Q: The target is a Brevibacillus copper amine oxidase-like N-terminal domain-containing protein: MSVTVDNKKLVQQVFAENDVTYVTLRELADILGVTIQWDDSTQTATLIQDNYNTLKIPVGGDRFVLNGQPIPVPAKAKLYNNTILVVPLRDVAEMLECHVFFAQNRGKKSIIVVPPAFEPQQP

The starting binder is a nanobody, numbered sequentially along its chain: QLQLVESGGGLVQAGGSMRLSCAASRNIDYYVVGWHRQAPGKQRELVAKIVSRFPLYADSVKGRFTISRDNTKNTVYLQMNSLKVEDTAVYYCAARRLGGNRYYWGQGTQVTVSS

Here is the predicted structure of the unmutated complex.
């Protein structure tokens, strides 16, 4: 299977489990230009998407927190080999306002993620 | 071009309920849709939006307002319960295409909450 984000193919951890595609959070965030902060005491990554969205992703948690609002997630963020944070691609990308396309061609699955283009907009 | 038309506004007593509708001129499946409001003398502020399937609310309306959409009718709704005088404003429907940056706005509908 392949995953492309903003026309760049992901080359780090990319795998599927129970119909959920996992990707390395660092690689996803780097391509999207999203800042990552890590809180070791809560085992939580915080993604800061400029001044538009803030997404908290606790390892092993059954909720992510989008702009201060808890959202139940069926697939949990986890540590691959105890060191690499991997996340459910569709939920994370969609919470960051990306458009996610799925395709399958001759048994090969492809996922294409199109990031948002924000203009200045005051709440 | 996307056109948005709001309806459902009017006069309501505090503690009451009201439902706003926003009819879109085309399919809105791939839009971030939402409601903003502007009270007299204040800046327009976000009330609620749906990001993909995830509704988000301003703190001032959490637990009282519910945003939803019916993509088969190209319509966005705002159910407003436990209304307060402070909710008095012109309410605007807004939409922005995922992966885009242009906002489309409706003309607005007046909501007046009397004590």
């Amino acid at each position: 299977m392949s995953v492309t984000v903003d026309n760049k193919k992901l080359v780090q951890q990319v795998f599927a489990e129970n119909d959920v595609t996992y990707v390395t959070l660092r690689e996803l965030a780097d391509i999207l230009g999203v800042t990552i902060q890590w809180d070791d005491s809560t085992q939580t990554a915080t993604l800061i998407q400029d001044n538009y969205n803030t997404l908290k992703i606790p390892v092993g948690g059954d909720r992510f927190v989008l702009n201060g609002q808890p959202i139940p997630v069926p697939a949990k963020a986890k540590l691959y080999n105890n060191t690499i944070l991997v996340v459910p691609l569709r939920d994370v990308a969609e919470m960051l306002e990306c458009h996610v396309f799925f395709a399958q061609n001759r048994g090969k699955k492809s996922i294409i993620v199109v990031p948002p283009a924000f203009e200045p907009q005051q709440p | 071009q996307l056109q948005l038309v709001e309806s459902g506004g009017g006069l309501v007593q505090a503690g009451g309920s009201m439902r706003l509708s926003c009819a879109a001129s085309r399919n809105i499946d791939y839009y971030v849709v939402g409601w903003h409001r502007q009270a007299p003398g204040k800046q327009r502020e976000l009330v609620a939006k749906i990001v993909s399937r995830f509704p988000l609310y301003a703190d001032s309306v959490k637990g009282r307002f519910t945003i939803s959409r019916d993509n088969t009718k190209n319509t966005v709704y705002l159910q407003m319960n436990s209304l307060k005088v402070e909710d008095t404003a012109v309410y605007y429907c807004a939409a922005r295409r995922l992966g885009g940056n242009r906002y489309y706005w409706g003309q607005g509908t007046q909501v007046t909450v009397s004590s």

How does it sit?

A: In CDR2, F54 and L56 cover target L66, Q69, I71 and M95, while R53 pairs with target D91 and E94. Binder K49 and CDR3's R96 form salt bridges with target E97. All structures and binding effects here are computed, with no experimental test.

Q: Binder V51 rests against target E97, and P55 grazes target Q69. How would you characterise V51I+P55S?

A: Predicted binding improves, making this the parent sequence. Both positions keep their contacts, while binder V32 and G99 gain contacts with target E97. The pair may settle the loops, though neither mutation can be credited alone.

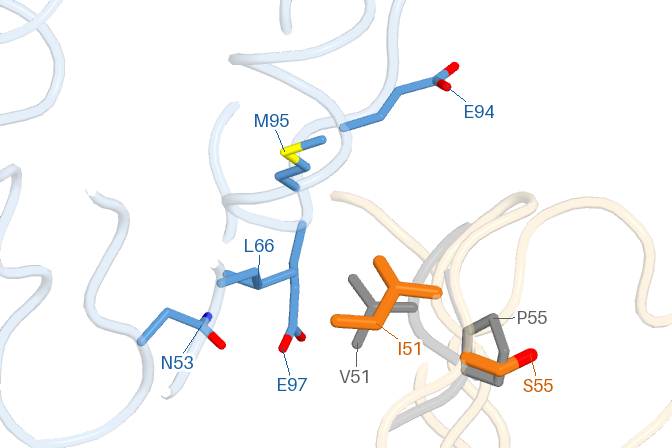
V51I+P55S near target E94, M95 and E97, with old side chains gray, new ones orange and target residues blue. In every panel, a dashed line is a polar contact in that particular model; the discussion ignores those that don't recur across predictions.

Q: V32 now meets target E97, and G100 skims target P116 and A117. What is the consequence of V32Y+G100M?

A: Greatly reduced binding is predicted. No reliable pose emerges, perhaps because the added bulk cannot fit.

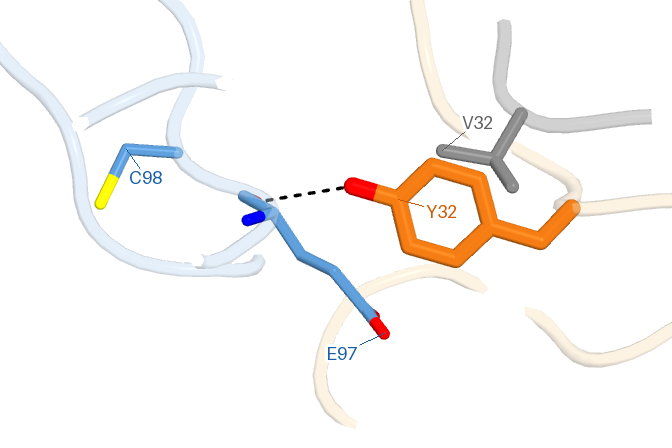
V32Y beside target E97 and C98.

Q: R96 pairs with target E97 and touches target F118. Can R96E out-bind the parent sequence?

A: No, it is predicted to fall far short. Its placement is uncertain, and the reversed charge probably repels target E97.

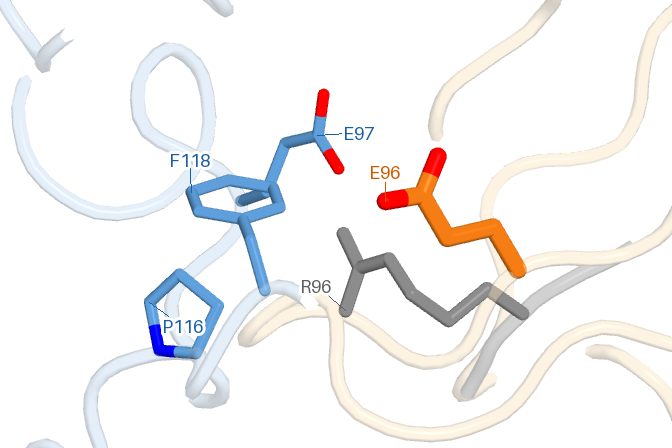
R96E laid onto the earlier pose, near target E97, P116 and F118.

Q: G100 hardly engages, while N101 lies against target A117 and E119. Should G100M+N101E leave binding intact or change it?

A: Expect a change for the worse. The pose shifts, M100 only grazes target A117, and E101 finds no steady partner, possibly repelled by target E119.

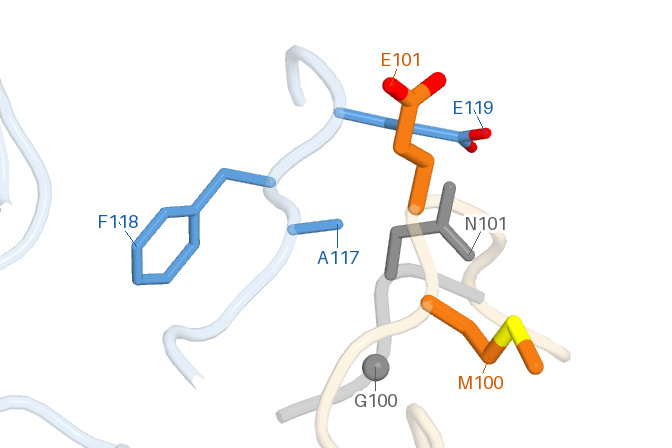
G100M+N101E near target A117, F118 and E119.

Q: Would N101P, at that same contact with target A117 and E119, be an improvement?

A: No, it is a lateral change in the predictions. Proline keeps both contacts, which seems sufficient here, although binder G99 loses a backbone hydrogen bond to target E97. The parent sequence stays.

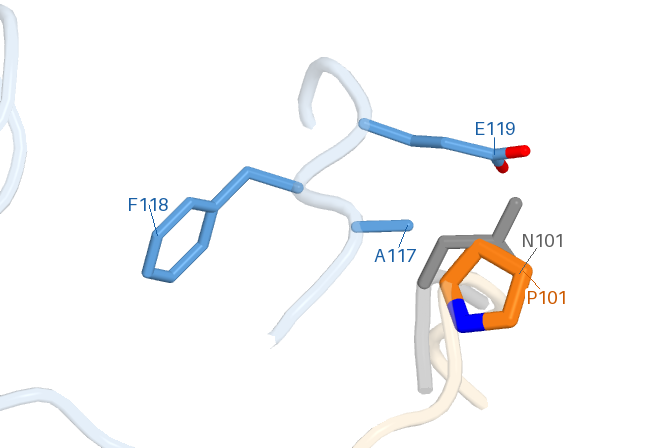
N101P beside target A117, F118 and E119.

Q: Binder S52 hydrogen-bonds to target E94. How does S52G fare?

A: Modelled binding is impaired. Glycine makes no steady contact, suggesting that the serine hydroxyl helps hold this acidic patch.

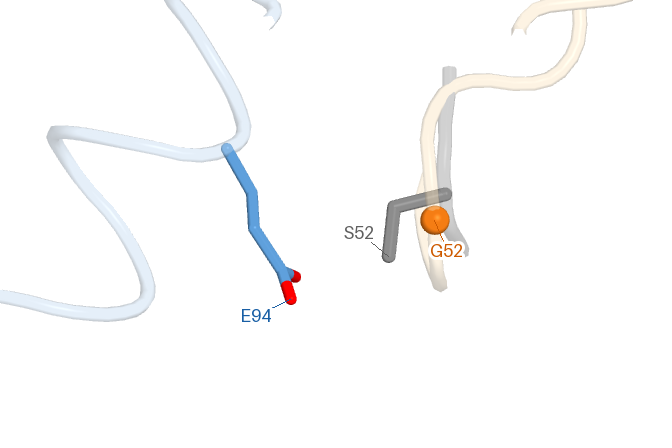
S52G beside target E94.

Q: In CDR1, Y30 touches target H99, while CDR2's K49 pairs with target E97. What does Y30L+K49R do?

A: It enhances predicted binding and becomes the parent sequence. L30 keeps its contact, but R49 has no steady partner. The pose shifts, bringing F54 against target E94, L56 against target I71 and G99's backbone to target Y52. These gains may outweigh the lost salt bridge.

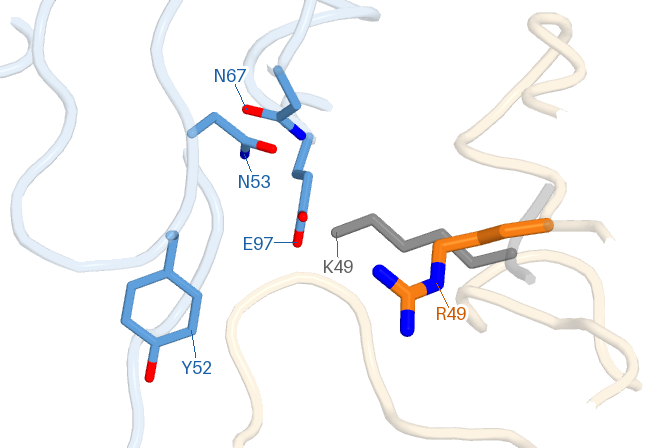
K49R near target Y52, N53, N67 and E97.

Q: L56 covers target L66, Q69 and I71, and G99's backbone bonds to target Y52, E97 and E119. Can L56D+G99D beat the parent sequence?

A: No, computed binding falls far short. The nanobody sits differently, with D56 on target A117 and F118, and D99 on target I112. Aspartates probably suit neither the original hydrophobic patch nor the acidic one.

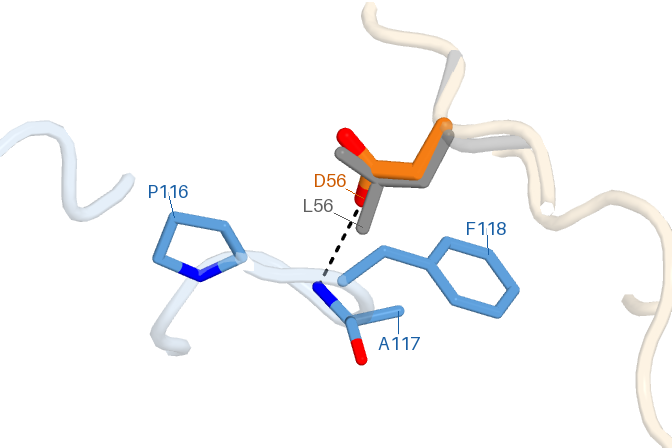
L56D near target P116, A117 and F118, with the old binder laid onto the new pose.

Q: F54 contacts target I71, D91, E94 and M95, and N101 bonds to target P120's backbone. Should F54Y+N101K alter binding?

A: Yes, much for the worse in the model. Y54 hydrogen-bonds to target D91 but leaves target E94, and K101 trades the backbone bond for contact with target A117. Either loss could matter.

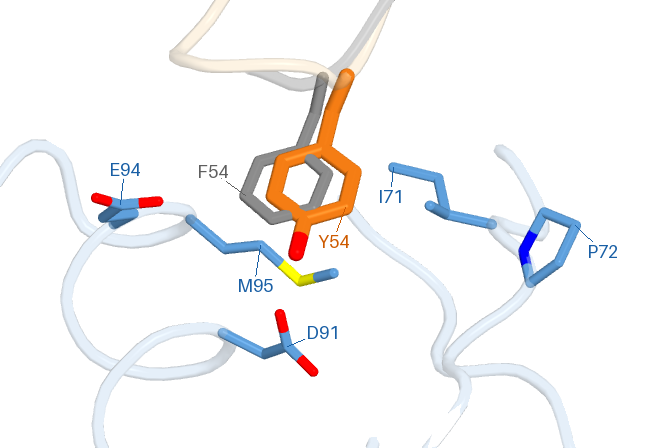
F54Y among target I71, D91, E94 and M95.

Q: V32 now only brushes target E97. Would switching to V32K help?

A: No, it is a large predicted setback, with no dependable pose despite the nearby acid. Together with the earlier tyrosine mutant, this suggests limited room.

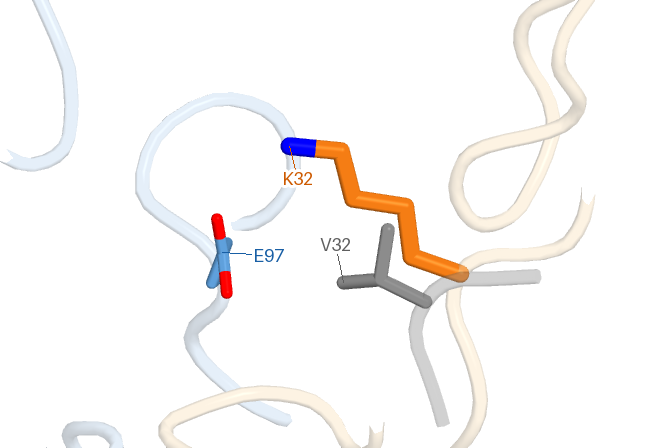
V32K beside target E97.

Q: I51 meets target E97, and L56 lies on target L66, Q69 and I71. What is the outcome of I51K+L56R?

A: Predicted binding is severely impaired. No convincing pose forms, plausibly because long, charged side chains disrupt close packing.

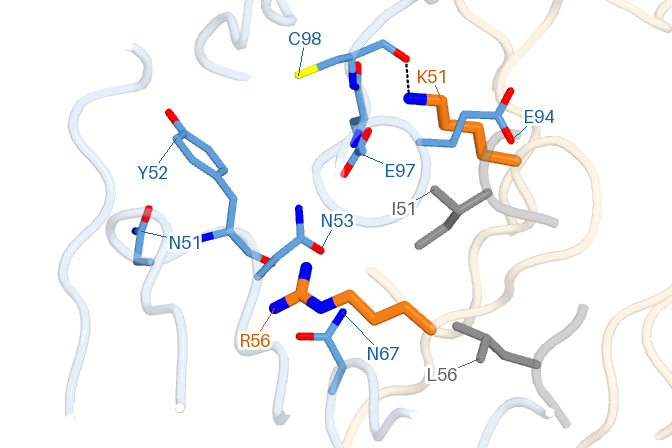
I51K+L56R with target Y52, N53, N67, E94 and E97.

Q: G100 skims target Y52 and E119, and R102 grazes the latter. How would you summarise G100S+R102N?

A: Reduced binding is expected. S100 hydrogen-bonds to target E119 and N102 remains marginal, but L56 leaves target I71. The new bond may not repay the lost packing or flexibility.

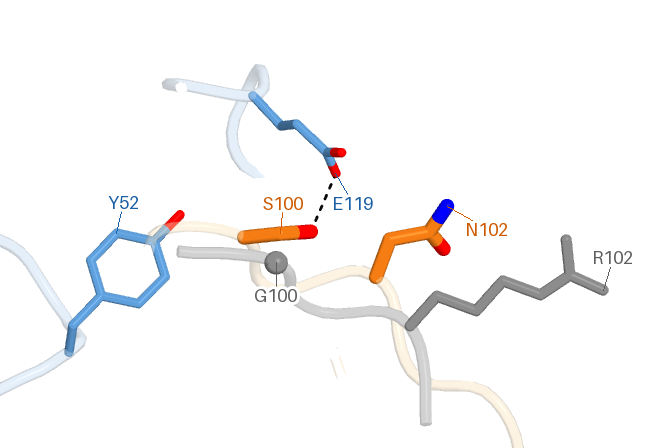
G100S+R102N near target Y52 and E119.

Q: R96 pairs with target E97, while G100 barely reaches the target. Can R96K+G100R out-bind the parent sequence?

A: No, it falls far short in the predictions. K96 keeps the salt bridge and R100 brushes target A117, so the contacts do not explain the drop.

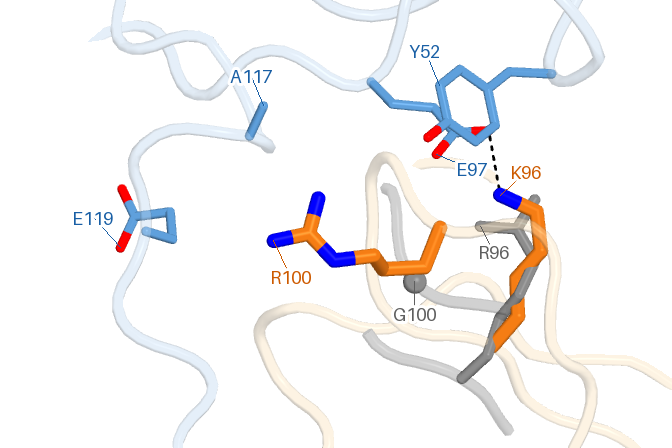
R96K+G100R near target Y52, E97, A117 and E119.

Q: Given G100's light touch on target Y52 and E119, should G100I alone preserve binding or change it?

A: Expect a large change for the worse. I100 grazes target A117, while F54 loses target D91 and L56 loses target I71. Glycine may permit a loop shape that supports the wider interface.

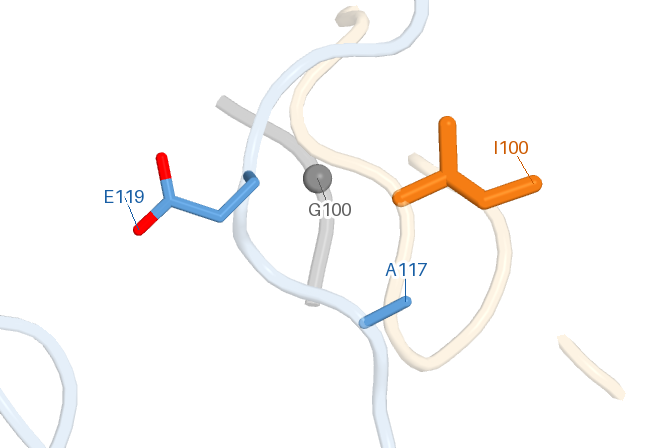
G100I near target A117 and E119.

Q: In this parent sequence, N101 bonds to target P120's backbone. Would N101P be an improvement here?

A: No, it is a major predicted setback. P101 rests on target A117, the pose shifts, and G99 loses its bonds to target Y52 and E97. Proline was tolerated earlier, but now removes a hydrogen bond that may position CDR3.

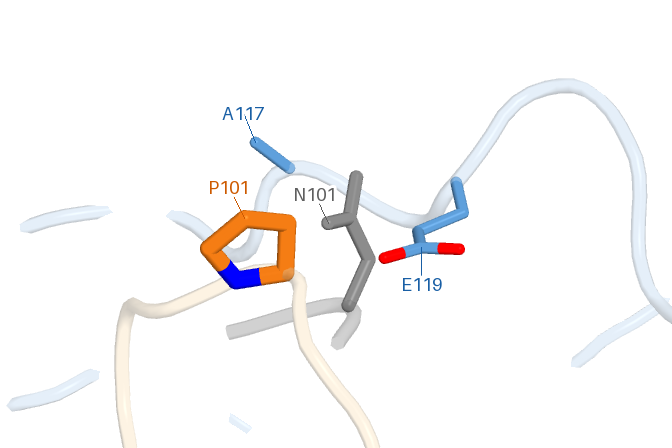
N101P near target A117 and E119, with the old binder laid onto the new pose.

Q: Binder L98 leans on target E97. How would you characterise L98R?

A: Predicted binding improves greatly, and this mutant becomes the parent sequence. R98 hydrogen-bonds to the backbone of target E97 and C98 and lies against target H99. Arginine's reach and hydrogen-bond donors probably add anchoring that leucine cannot offer.

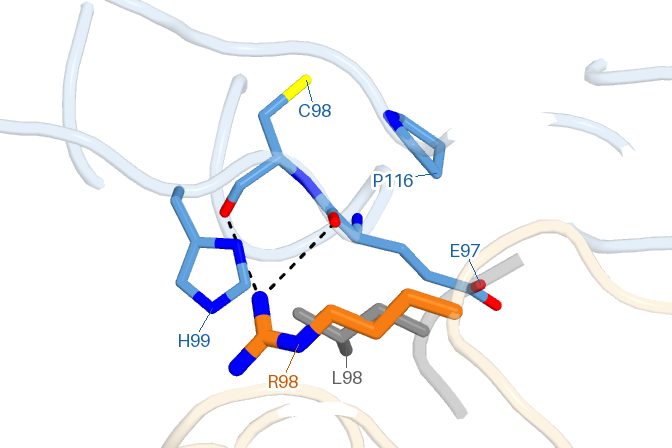
L98R beside target E97, C98 and H99.

Q: I51 now lightly touches several target residues, including E94 and E97, and Y57's backbone bonds to target Q69. What follows from I51E+Y57W?

A: Sharply reduced binding is predicted, with no trustworthy pose. Glutamate may be repelled by those acids, though tryptophan's bulk could contribute.

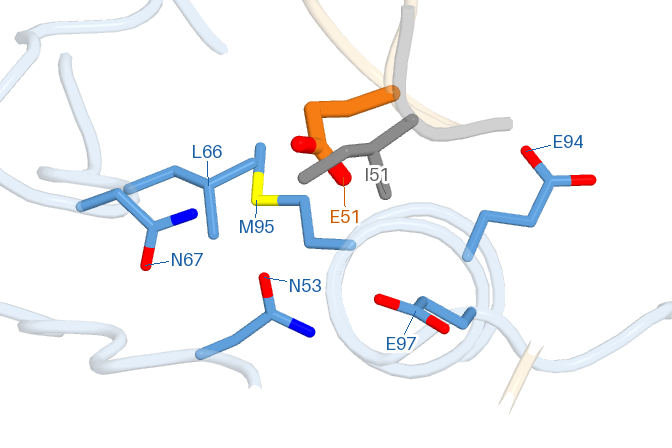
I51E laid onto the earlier pose, near target E94, M95 and E97.

Q: F54 contacts target I71, D91, E94 and M95, and G99's backbone bonds to target Y52 and E97. Can F54V+G99W beat the parent sequence?

A: No, modelled binding falls far short. W99 keeps those bonds and adds contacts including target P115 and P116, but V54 retains only target M95. Lost aromatic packing may outweigh the gains, or tryptophan may strain the loop.

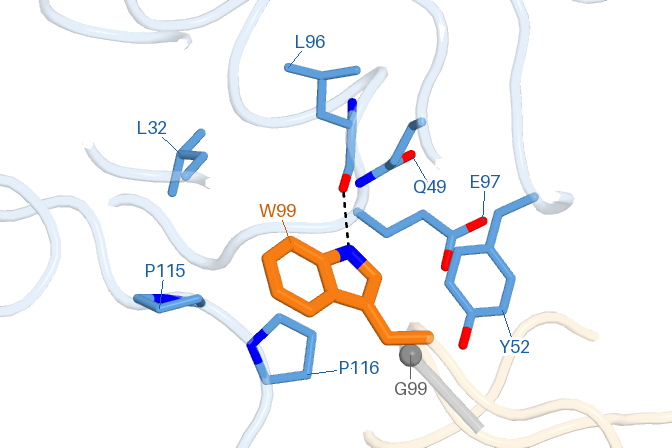
G99W among target Y52, L96, E97, P115 and P116.

Q: Which design comes out best overall?

A: The one carrying Y30L+K49R+V51I+P55S+L98R, predicted to bind far better than the start: QLQLVESGGGLVQAGGSMRLSCAASRNIDLYVVGWHRQAPGKQRELVARIISRFSLYADSVKGRFTISRDNTKNTVYLQMNSLKVEDTAVYYCAARRRGGNRYYWGQGTQVTVSS

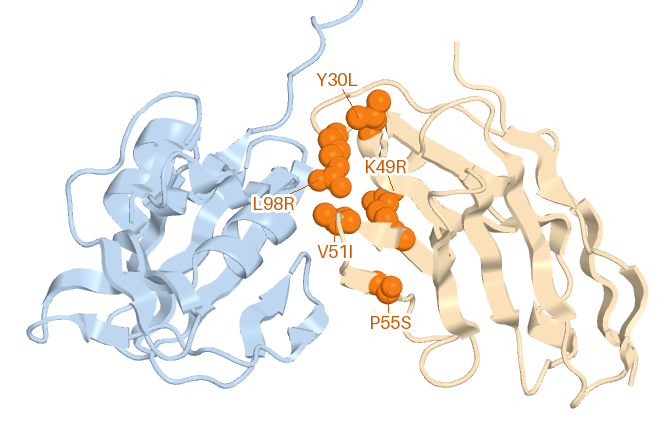
The final complex, with the target pale blue, the binder pale orange and side chains that differ from the start as orange spheres.

Q: What does this target want from a binder?

A: The predictions favor positive charges and hydrogen-bond donors facing target D91, E94 and E97. Single mutations support binder S52, R96 and R98, while R53's role rests on its modelled salt bridges. Beside these, they favor aromatic F54 and hydrophobic L56 over target L66, I71 and M95, although that evidence comes from paired mutations.

They also favor compact V32, uncharged I51, and a CDR3 retaining G99, G100 and N101, with G99's backbone bonding to target Y52 and E97. They disfavor acids near the target's glutamates, charges on its hydrophobic patch, and bulk at binder positions 32 and 100, even where the existing residue hardly touches the target.